Side-chain replacements in a nanobody against an ArsR-type protein

A helix-borne phenylalanine stood out at the binding site on the target, an HTH arsR-type domain-containing protein from Companilactobacillus. The rest of the site ran across strands, loops and another helix, mixing nonpolar and charged side chains.

Target sequence: MTIEQTVKVHRALGDITRFKIVLHLQNGRSLCPSDLSHELNEIPASTLSHHLKVLIDCGLLIREKSGTYIDYSLNFKIAEKFLTKIEIGD

Starting nanobody (VHH) sequence: QVQLQESGGGLVQAGGSLRLSCAASGTDFKNNIMGWYRQAPGKQREWVAGIDTYDGTAYADFVKGRFTISRDNAKNTVFLQMNSLKPEDTAVYYCNRNRSRSRPEYDPWGKGTQVTVSS

This is the structural model for those sequences.
Amino acid sequence: MTIEQTVKVHRALGDITRFKIVLHLQNGRSLCPSDLSHELNEIPASTLSHHLKVLIDCGLLIREKSGTYIDYSLNFKIAEKFLTKIEIGD
Amino acid sequence: QVQLQESGGGLVQAGGSLRLSCAASGTDFKNNIMGWYRQAPGKQREWVAGIDTYDGTAYADFVKGRFTISRDNAKNTVFLQMNSLKPEDTAVYYCNRNRSRSRPEYDPWGKGTQVTVSS
Repeated sequence: MTIEQTVKVHRALGDITRFKIVLHLQNGRSLCPSDLSHELNEIPASTLSHHLKVLIDCGLLIREKSGTYIDYSLNFKIAEKFLTKIEIGD
Repeated sequence: QVQLQESGGGLVQAGGSLRLSCAASGTDFKNNIMGWYRQAPGKQREWVAGIDTYDGTAYADFVKGRFTISRDNAKNTVFLQMNSLKPEDTAVYYCNRNRSRSRPEYDPWGKGTQVTVSS
């Protein structure tokens, strides 16, 4: 990764909402926007869309289309470099 | 519609190796994140390893370099190479896309393949 890409990832993770999105996608989860909005206490769709765009643009997330459905998941190679695996369970 | 079939499990002594396979029909795997999961008796199903659409891989902490996930997109098949097996790895192993519950066409979990590691 370039220095510029690395800085973009750190900037993206410097927001509480975006950090929570990434945490909800750990452990191989693939979630649609409605389920992500639900996990984030029903944030507005436009707000979620903005955060997802930032995460896609820095390379942390992958967007997958399947017909009319869109799902988001972590880019494992990039996420591994920036996230400490935390299974604090309870 | 999508059908997942796990295979390659069996009985093996501690320190041994197994190679699990997951064949799919009804959709292609190459455009989907895929995962291996396991469930021991009386426990919840837990994630073991994942492979993304760019062939990036991730592993649960308990794997500690012992397992390797891979796939053959031409055969629509995902593999889990399991080395240095321990008794605590005993479980039924499943492959799945682990998609959002609100999707009308989510993948049902398969029957899995039993892995038993004796001391």

All structures and binding outcomes here were computed predictions, not measurements. Residues are numbered sequentially along each chain, without an antibody scheme.

At the start, binder Ile33 in CDR1 and Asp52 and Ala58 in CDR2 surrounded that phenylalanine, Phe76. CDR3 reached target Ser30, Asp35, Tyr69 and Asp71. Each variant was made from, and compared with, the best design so far, called the working design.

1. Ile33 to Thr in CDR1 was assessed with Arg103 to Tyr and Tyr106 to Arg in CDR3, and the verdict was a predicted gain. Threonine kept isoleucine's contact with target Phe76, while its hydroxyl added hydrogen bonds to target Glu64 and Ser73. Binder Tyr103 still lay against target Tyr69, and Arg106 joined it there, taking over the salt bridge to target Asp71. Backbone hydrogen bonds to target Ser30 were lost. No single replacement could be credited, and all three were carried forward.

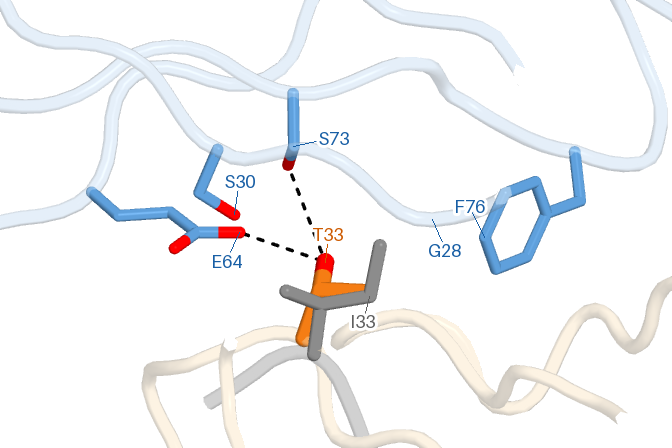
Ile33 to Thr, with the old side chain in gray, the new one in orange and target residues, including Glu64, Ser73 and Phe76, in blue. These views use one predicted model apiece and draw its polar contacts as dashes; the discussion ignores those that don't recur across predictions.

2. The complex bearing Thr33 to Ile, Tyr54 to Phe and Arg106 to Gly was predicted to be far looser. Isoleucine could not make threonine's side-chain hydrogen bonds, and glycine gave up both target Tyr69 and the salt bridge to target Asp71. In CDR2, Phe54 met target Ile62 as tyrosine had, so the other two replacements seemed the likelier causes.

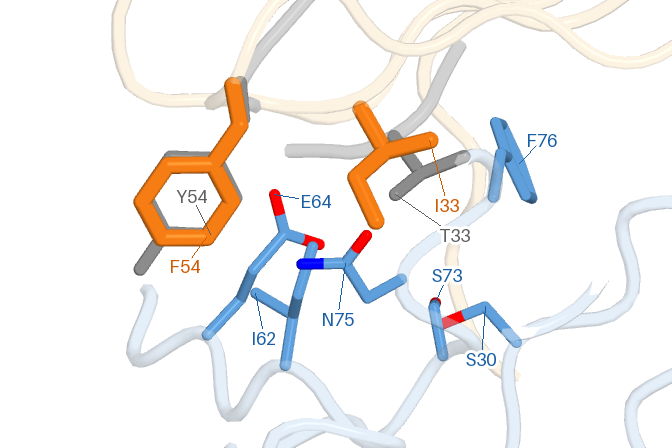
Thr33 to Ile and Tyr54 to Phe, with target Ile62, Glu64, Ser73 and Phe76.

3. The variant with Arg101 to Ser and Ser102 to Pro, both in CDR3, was expected to bind less tightly than the working design. The old residues had engaged target Asp35 through a salt bridge and a hydrogen bond, respectively. The short Ser101 only grazed it, and proline, which has no hydrogen bond donor, made no lasting contact. Losing these partners for the carboxylate probably explained the decline.

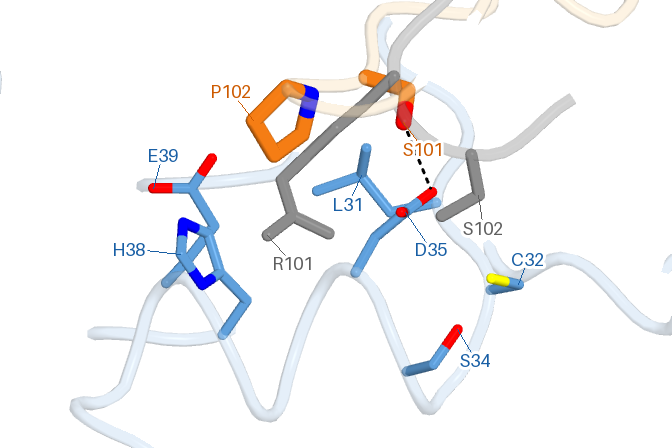
Arg101 to Ser and Ser102 to Pro, with target Asp35, His38 and Glu39.

4. With Ile51 to Arg and Asp52 to Thr introduced in CDR2, predicted affinity fell sharply. Binder Asp52 had rested against target Ile62 and Phe76 and hydrogen-bonded to the latter's backbone, whereas Ile51 had hardly reached the target. The variant could not be placed reliably, so its contacts were unknown. Loss of the aspartate's fit and disruption of the loop by arginine were both plausible.

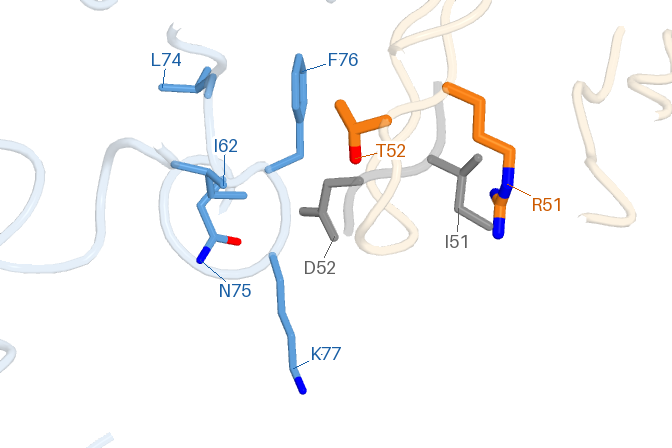
Ile51 to Arg and Asp52 to Thr, with target Ile62, Asn75 and Phe76.

5. The Asn98 to Leu variant was a keeper, predicted to bind better. This CDR3 asparagine had only brushed target Ser30, while leucine settled against both Gly28 and Ser30, suggesting that a nonpolar side chain covered this target loop better. Elsewhere, binder Arg97 and Ser100 gained hydrogen bonds to target Ser66 and Asp71, respectively, and binder Thr33 lost its bond to target Ser73. Leu98 entered the working design.

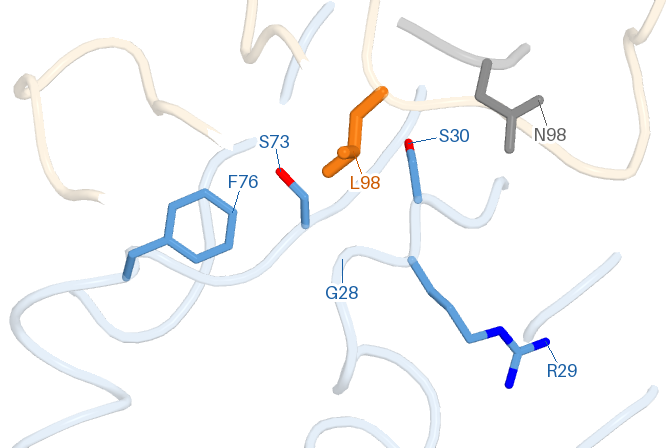
Asn98 to Leu, with the old binder laid onto the new pose beside target Gly28, Arg29 and Ser30.

6. Thr53 to Ile and Asp55 to Asn, both in CDR2, left the binder's modelled hold tighter. Threonine had skimmed target Ile62, and the larger, nonpolar isoleucine packed against it. Binder residue 55 stayed at the fringe of target Lys77 with or without its charge. The hydrophobic contact offered a reasonable explanation, although neither replacement was tested alone. Both were carried forward.

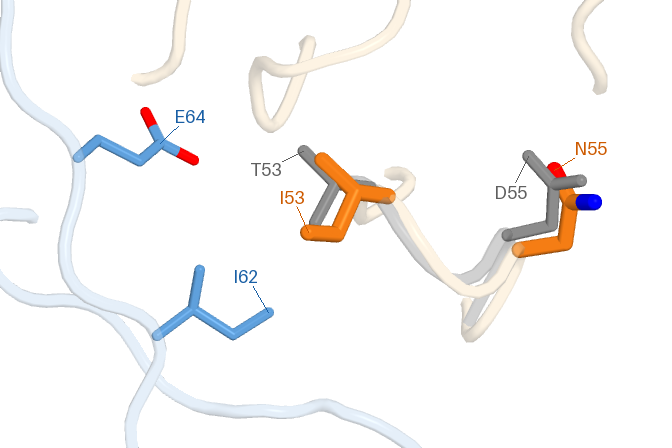
Thr53 to Ile and Asp55 to Asn, with target Ile62 and Glu64.

7. Asn32 to Lys in CDR1 was assessed with Ile53 to Thr and Asn55 to Glu in CDR2, and the computed verdict was neutral. Lysine reached target Ser66 for a hydrogen bond, where asparagine had made little contact. Threonine surrendered the packing on target Ile62, and glutamate found no steady partner. Gains and losses may have cancelled, and the working design was retained.

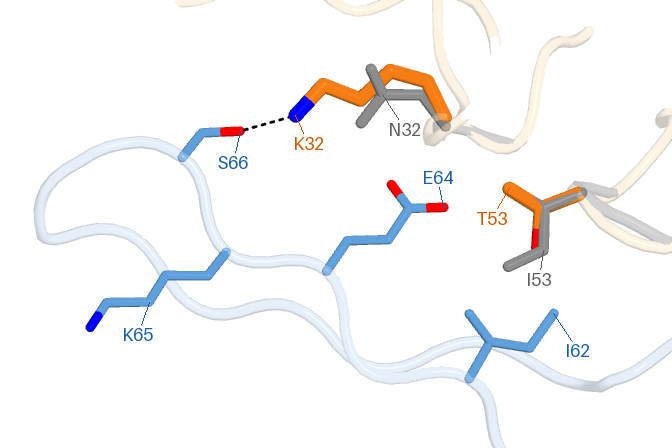
Asn32 to Lys and Ile53 to Thr, with target Ile62, Glu64 and Ser66.

8. The complex bearing Asn31 to Tyr and Arg101 to Tyr was predicted to be about as tight as before. In CDR1, residue 31 remained marginal to target Glu64. In the working design, Arg101 formed a salt bridge with target Glu39 but lay near the like charge of target Arg29. Tyrosine instead hydrogen-bonded to Glu39 and leaned on target Leu31 and Asp35, apparently an even trade. Neither replacement was kept.

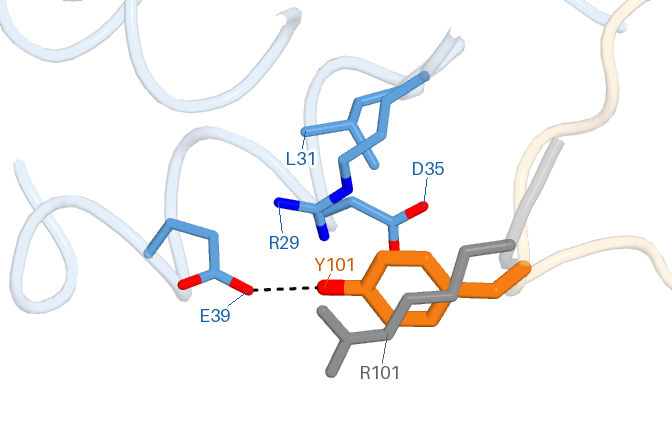
Arg101 to Tyr, with target Arg29, Leu31, Asp35 and Glu39.

9. The variant with Asp52 to Met and Thr57 to Leu in CDR2 was expected to bind far less tightly. No dependable arrangement of the complex emerged. Binder Thr57 had scarcely met target Phe76, so suspicion fell mainly on methionine, a poor substitute for a carboxylate accepting a hydrogen bond from the target's backbone.

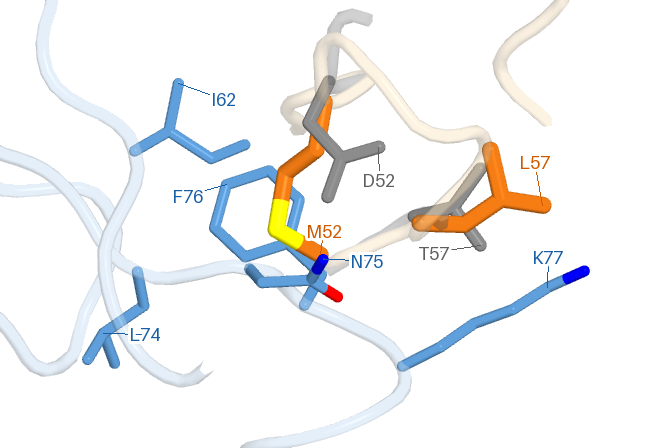
Asp52 to Met and Thr57 to Leu, laid onto the earlier design's pose beside target Ile62, Phe76 and Lys77.

10. With Ala58 to Tyr introduced alone, computed affinity dropped steeply. The methyl group of this CDR2 alanine had sat directly against target Phe76. The variant's position on the target was uncertain, but a reasonable inference was that the space beside the phenylalanine could not take a second aromatic ring.

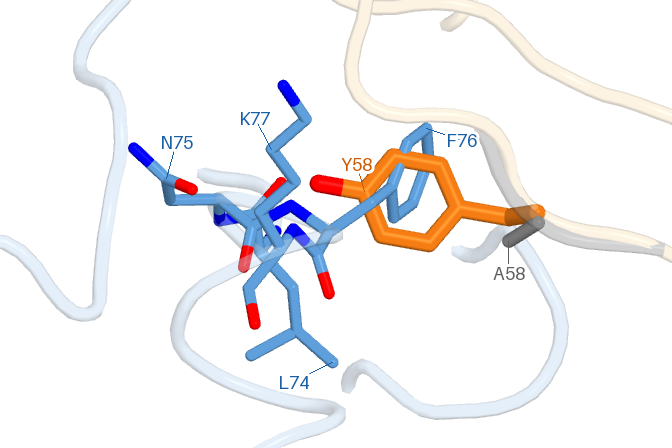
Ala58 to Tyr, laid onto the earlier design's pose beside target Asn75, Phe76 and Lys77.

11. The Gly56 to Tyr variant was one to drop, predicted to bind much worse. This CDR2 glycine had lightly touched target Phe76 and Lys77, and tyrosine made fuller contact with Lys77. The contacts therefore did not explain the loss. Glycine permits backbone angles that other residues resist, and the loop may have needed them.

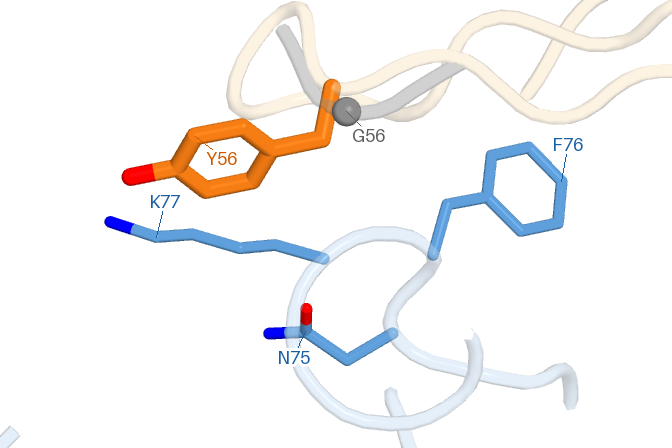
Gly56 to Tyr, with target Asn75, Phe76 and Lys77.

12. Gly50 to Ile, Asp52 to Gly and Gly56 to Ala left the predicted hold far looser. All three CDR2 positions had bordered target Phe76, and the variant found no convincing placement. It removed the aspartate side chain while adding bulk at two glycines, and any of these changes could have spoiled the fit.

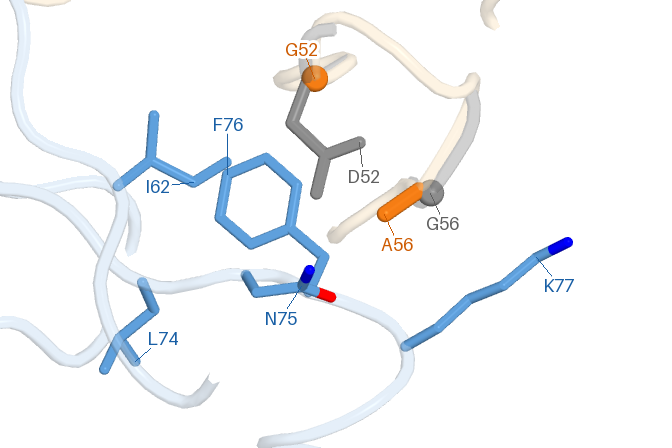
Asp52 to Gly and Gly56 to Ala, laid onto the earlier design's pose beside target Ile62, Phe76 and Lys77.

13. Asp52 to Glu, Arg101 to Tyr and Tyr103 to Leu were assessed together, and the verdict was a large predicted loss. Glutamate kept aspartate's contacts and added others with target Asn75 and the Lys77 backbone, though its extra length may have strained the fit. In CDR3, Tyr101 lay against target Arg29 with no bond to target Glu39, and Leu103 kept target Cys32 but lost Tyr69. The blame could not be divided among them.

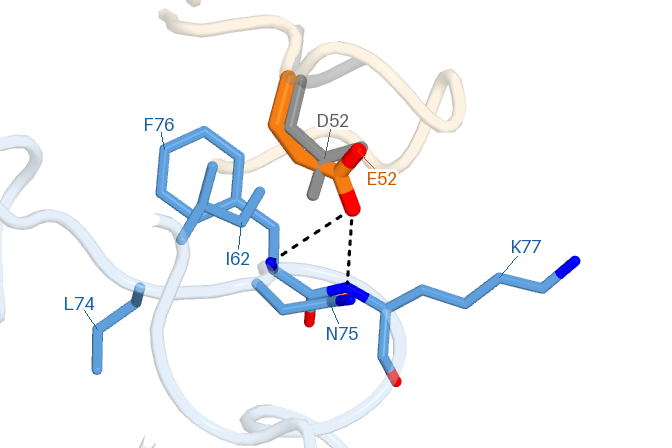
Asp52 to Glu, with target Ile62, Asn75, Phe76 and Lys77.

14. The complex bearing Arg99 to His was predicted to be about as tight as the working design's. Either side chain at this CDR3 position only grazed target Ser30, which probably explained the tolerance. Elsewhere, binder Asn32 gained a hydrogen bond to target Glu64, and framework Asp61 lost a salt bridge to target Lys85. The replacement was not adopted.

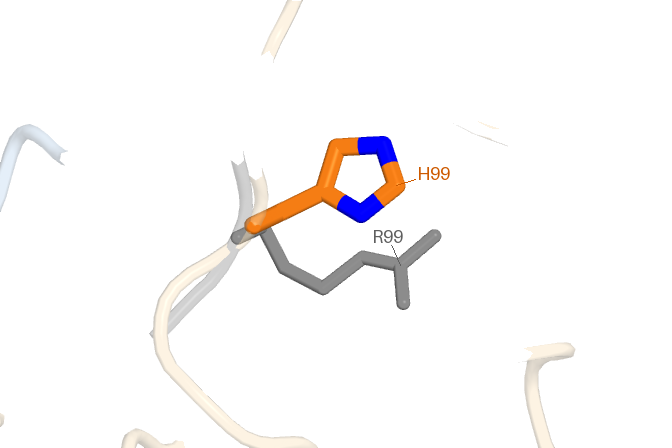
Arg99 to His, with no target residue close enough to be drawn.

15. The variant with Asp52 to His, Tyr54 to Trp and Thr57 to Ser was expected to bind much less tightly. Binder Asp52 and Tyr54 had both rested on target Ile62, and larger side chains there may have crowded CDR2 as it lost its carboxylate. Without a trustworthy model of the complex, this remained conjecture.

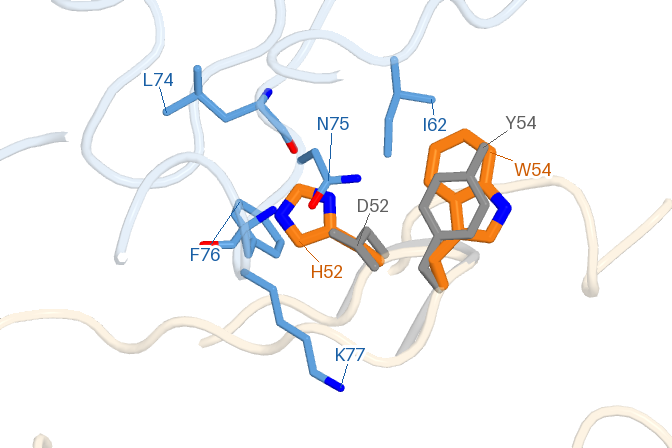
Asp52 to His and Tyr54 to Trp, laid onto the earlier design's pose beside target Ile62 and Phe76.

16. With Tyr54 to Arg and Leu98 to Ile introduced, modelled affinity fell a long way. Arginine abandoned tyrosine's contact with target Ile62 and hovered near target Asn75 and the positively charged Lys77. Isoleucine kept leucine's contacts with target Gly28 and Ser30 and added Arg29. Position 54 was thus the likelier cause, although the salt bridge from binder Asp61 to target Lys85 also disappeared.

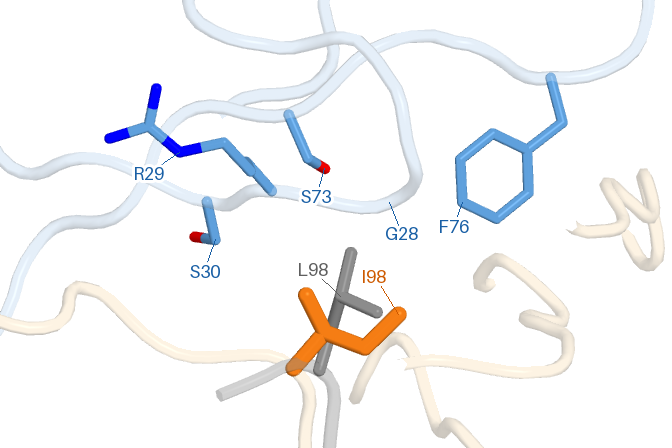
Leu98 to Ile, with target Gly28, Arg29 and Ser30.

17. The Gly56 to Ser variant was discarded, with far weaker binding predicted. Serine pressed more closely than glycine on target Phe76 and Lys77, and binder Tyr54 gained contact with target Asn75, so lost contacts were no explanation. That both small serine and large tyrosine fared badly suggested a need for glycine's backbone freedom or its lack of a side chain.

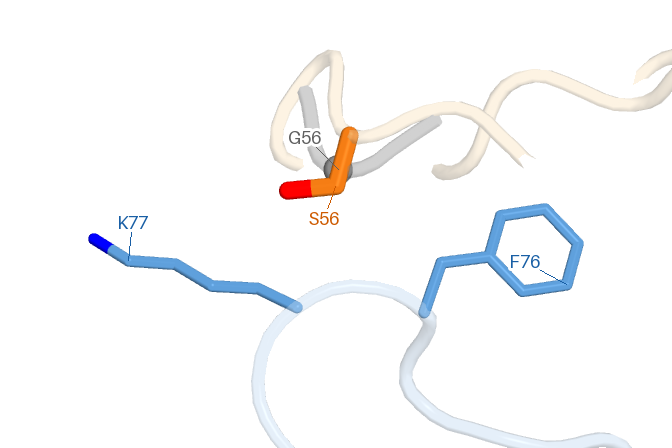
Gly56 to Ser, with target Phe76 and Lys77.

The best design overall was variant 6, which combined Ile33 to Thr, Thr53 to Ile, Asp55 to Asn, Asn98 to Leu, Arg103 to Tyr and Tyr106 to Arg. It was predicted to bind far better than the start, through a confidently modelled interface.

Final sequence: QVQLQESGGGLVQAGGSLRLSCAASGTDFKNNTMGWYRQAPGKQREWVAGIDIYNGTAYADFVKGRFTISRDNAKNTVFLQMNSLKPEDTAVYYCNRLRSRSYPERDPWGKGTQVTVSS

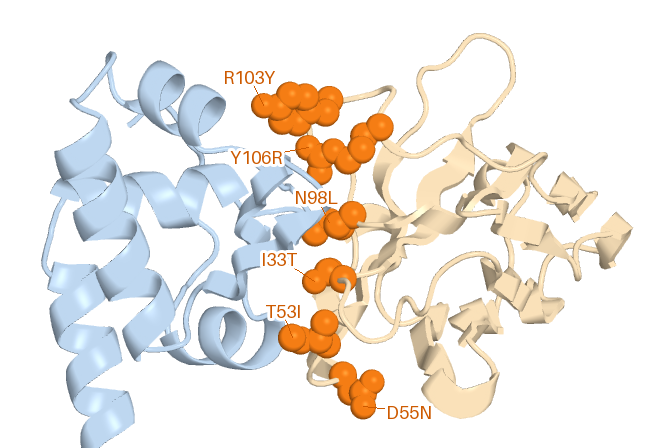
The whole final complex, with the target in pale blue, the binder in pale orange and side chains that differ from the start as orange spheres.

Against this target, the predictions favored a close fit around Phe76 and Ile62. The binder supplied it with Asp52 bonded to the target backbone, a small Ala58, glycine at 56 and hydrophobic packing from Ile53 and Tyr54, while Thr33 offered a hydroxyl to target Glu64. Single replacements supported the choices at 56 and 58, whereas the others rested on combined changes.

In CDR3, the predictions favored nonpolar Leu98 against target Gly28 and Ser30, the only gain traced to one replacement. They also favored aromatic Tyr103 on target Tyr69, positive Arg106 at target Asp71, and hydrogen bond donors at 101 and 102 facing target Glu39 and Asp35. Framework Trp47 covered target Asn27 and Gly28 but was never varied. The changes to avoid were a side chain at binder position 56, bulk at 58 and, less certainly, replacement of Asp52 or Tyr54 and removal of CDR3's partners for the target's acidic residues. Near target Phe76, extra contact did not by itself mean better predicted binding.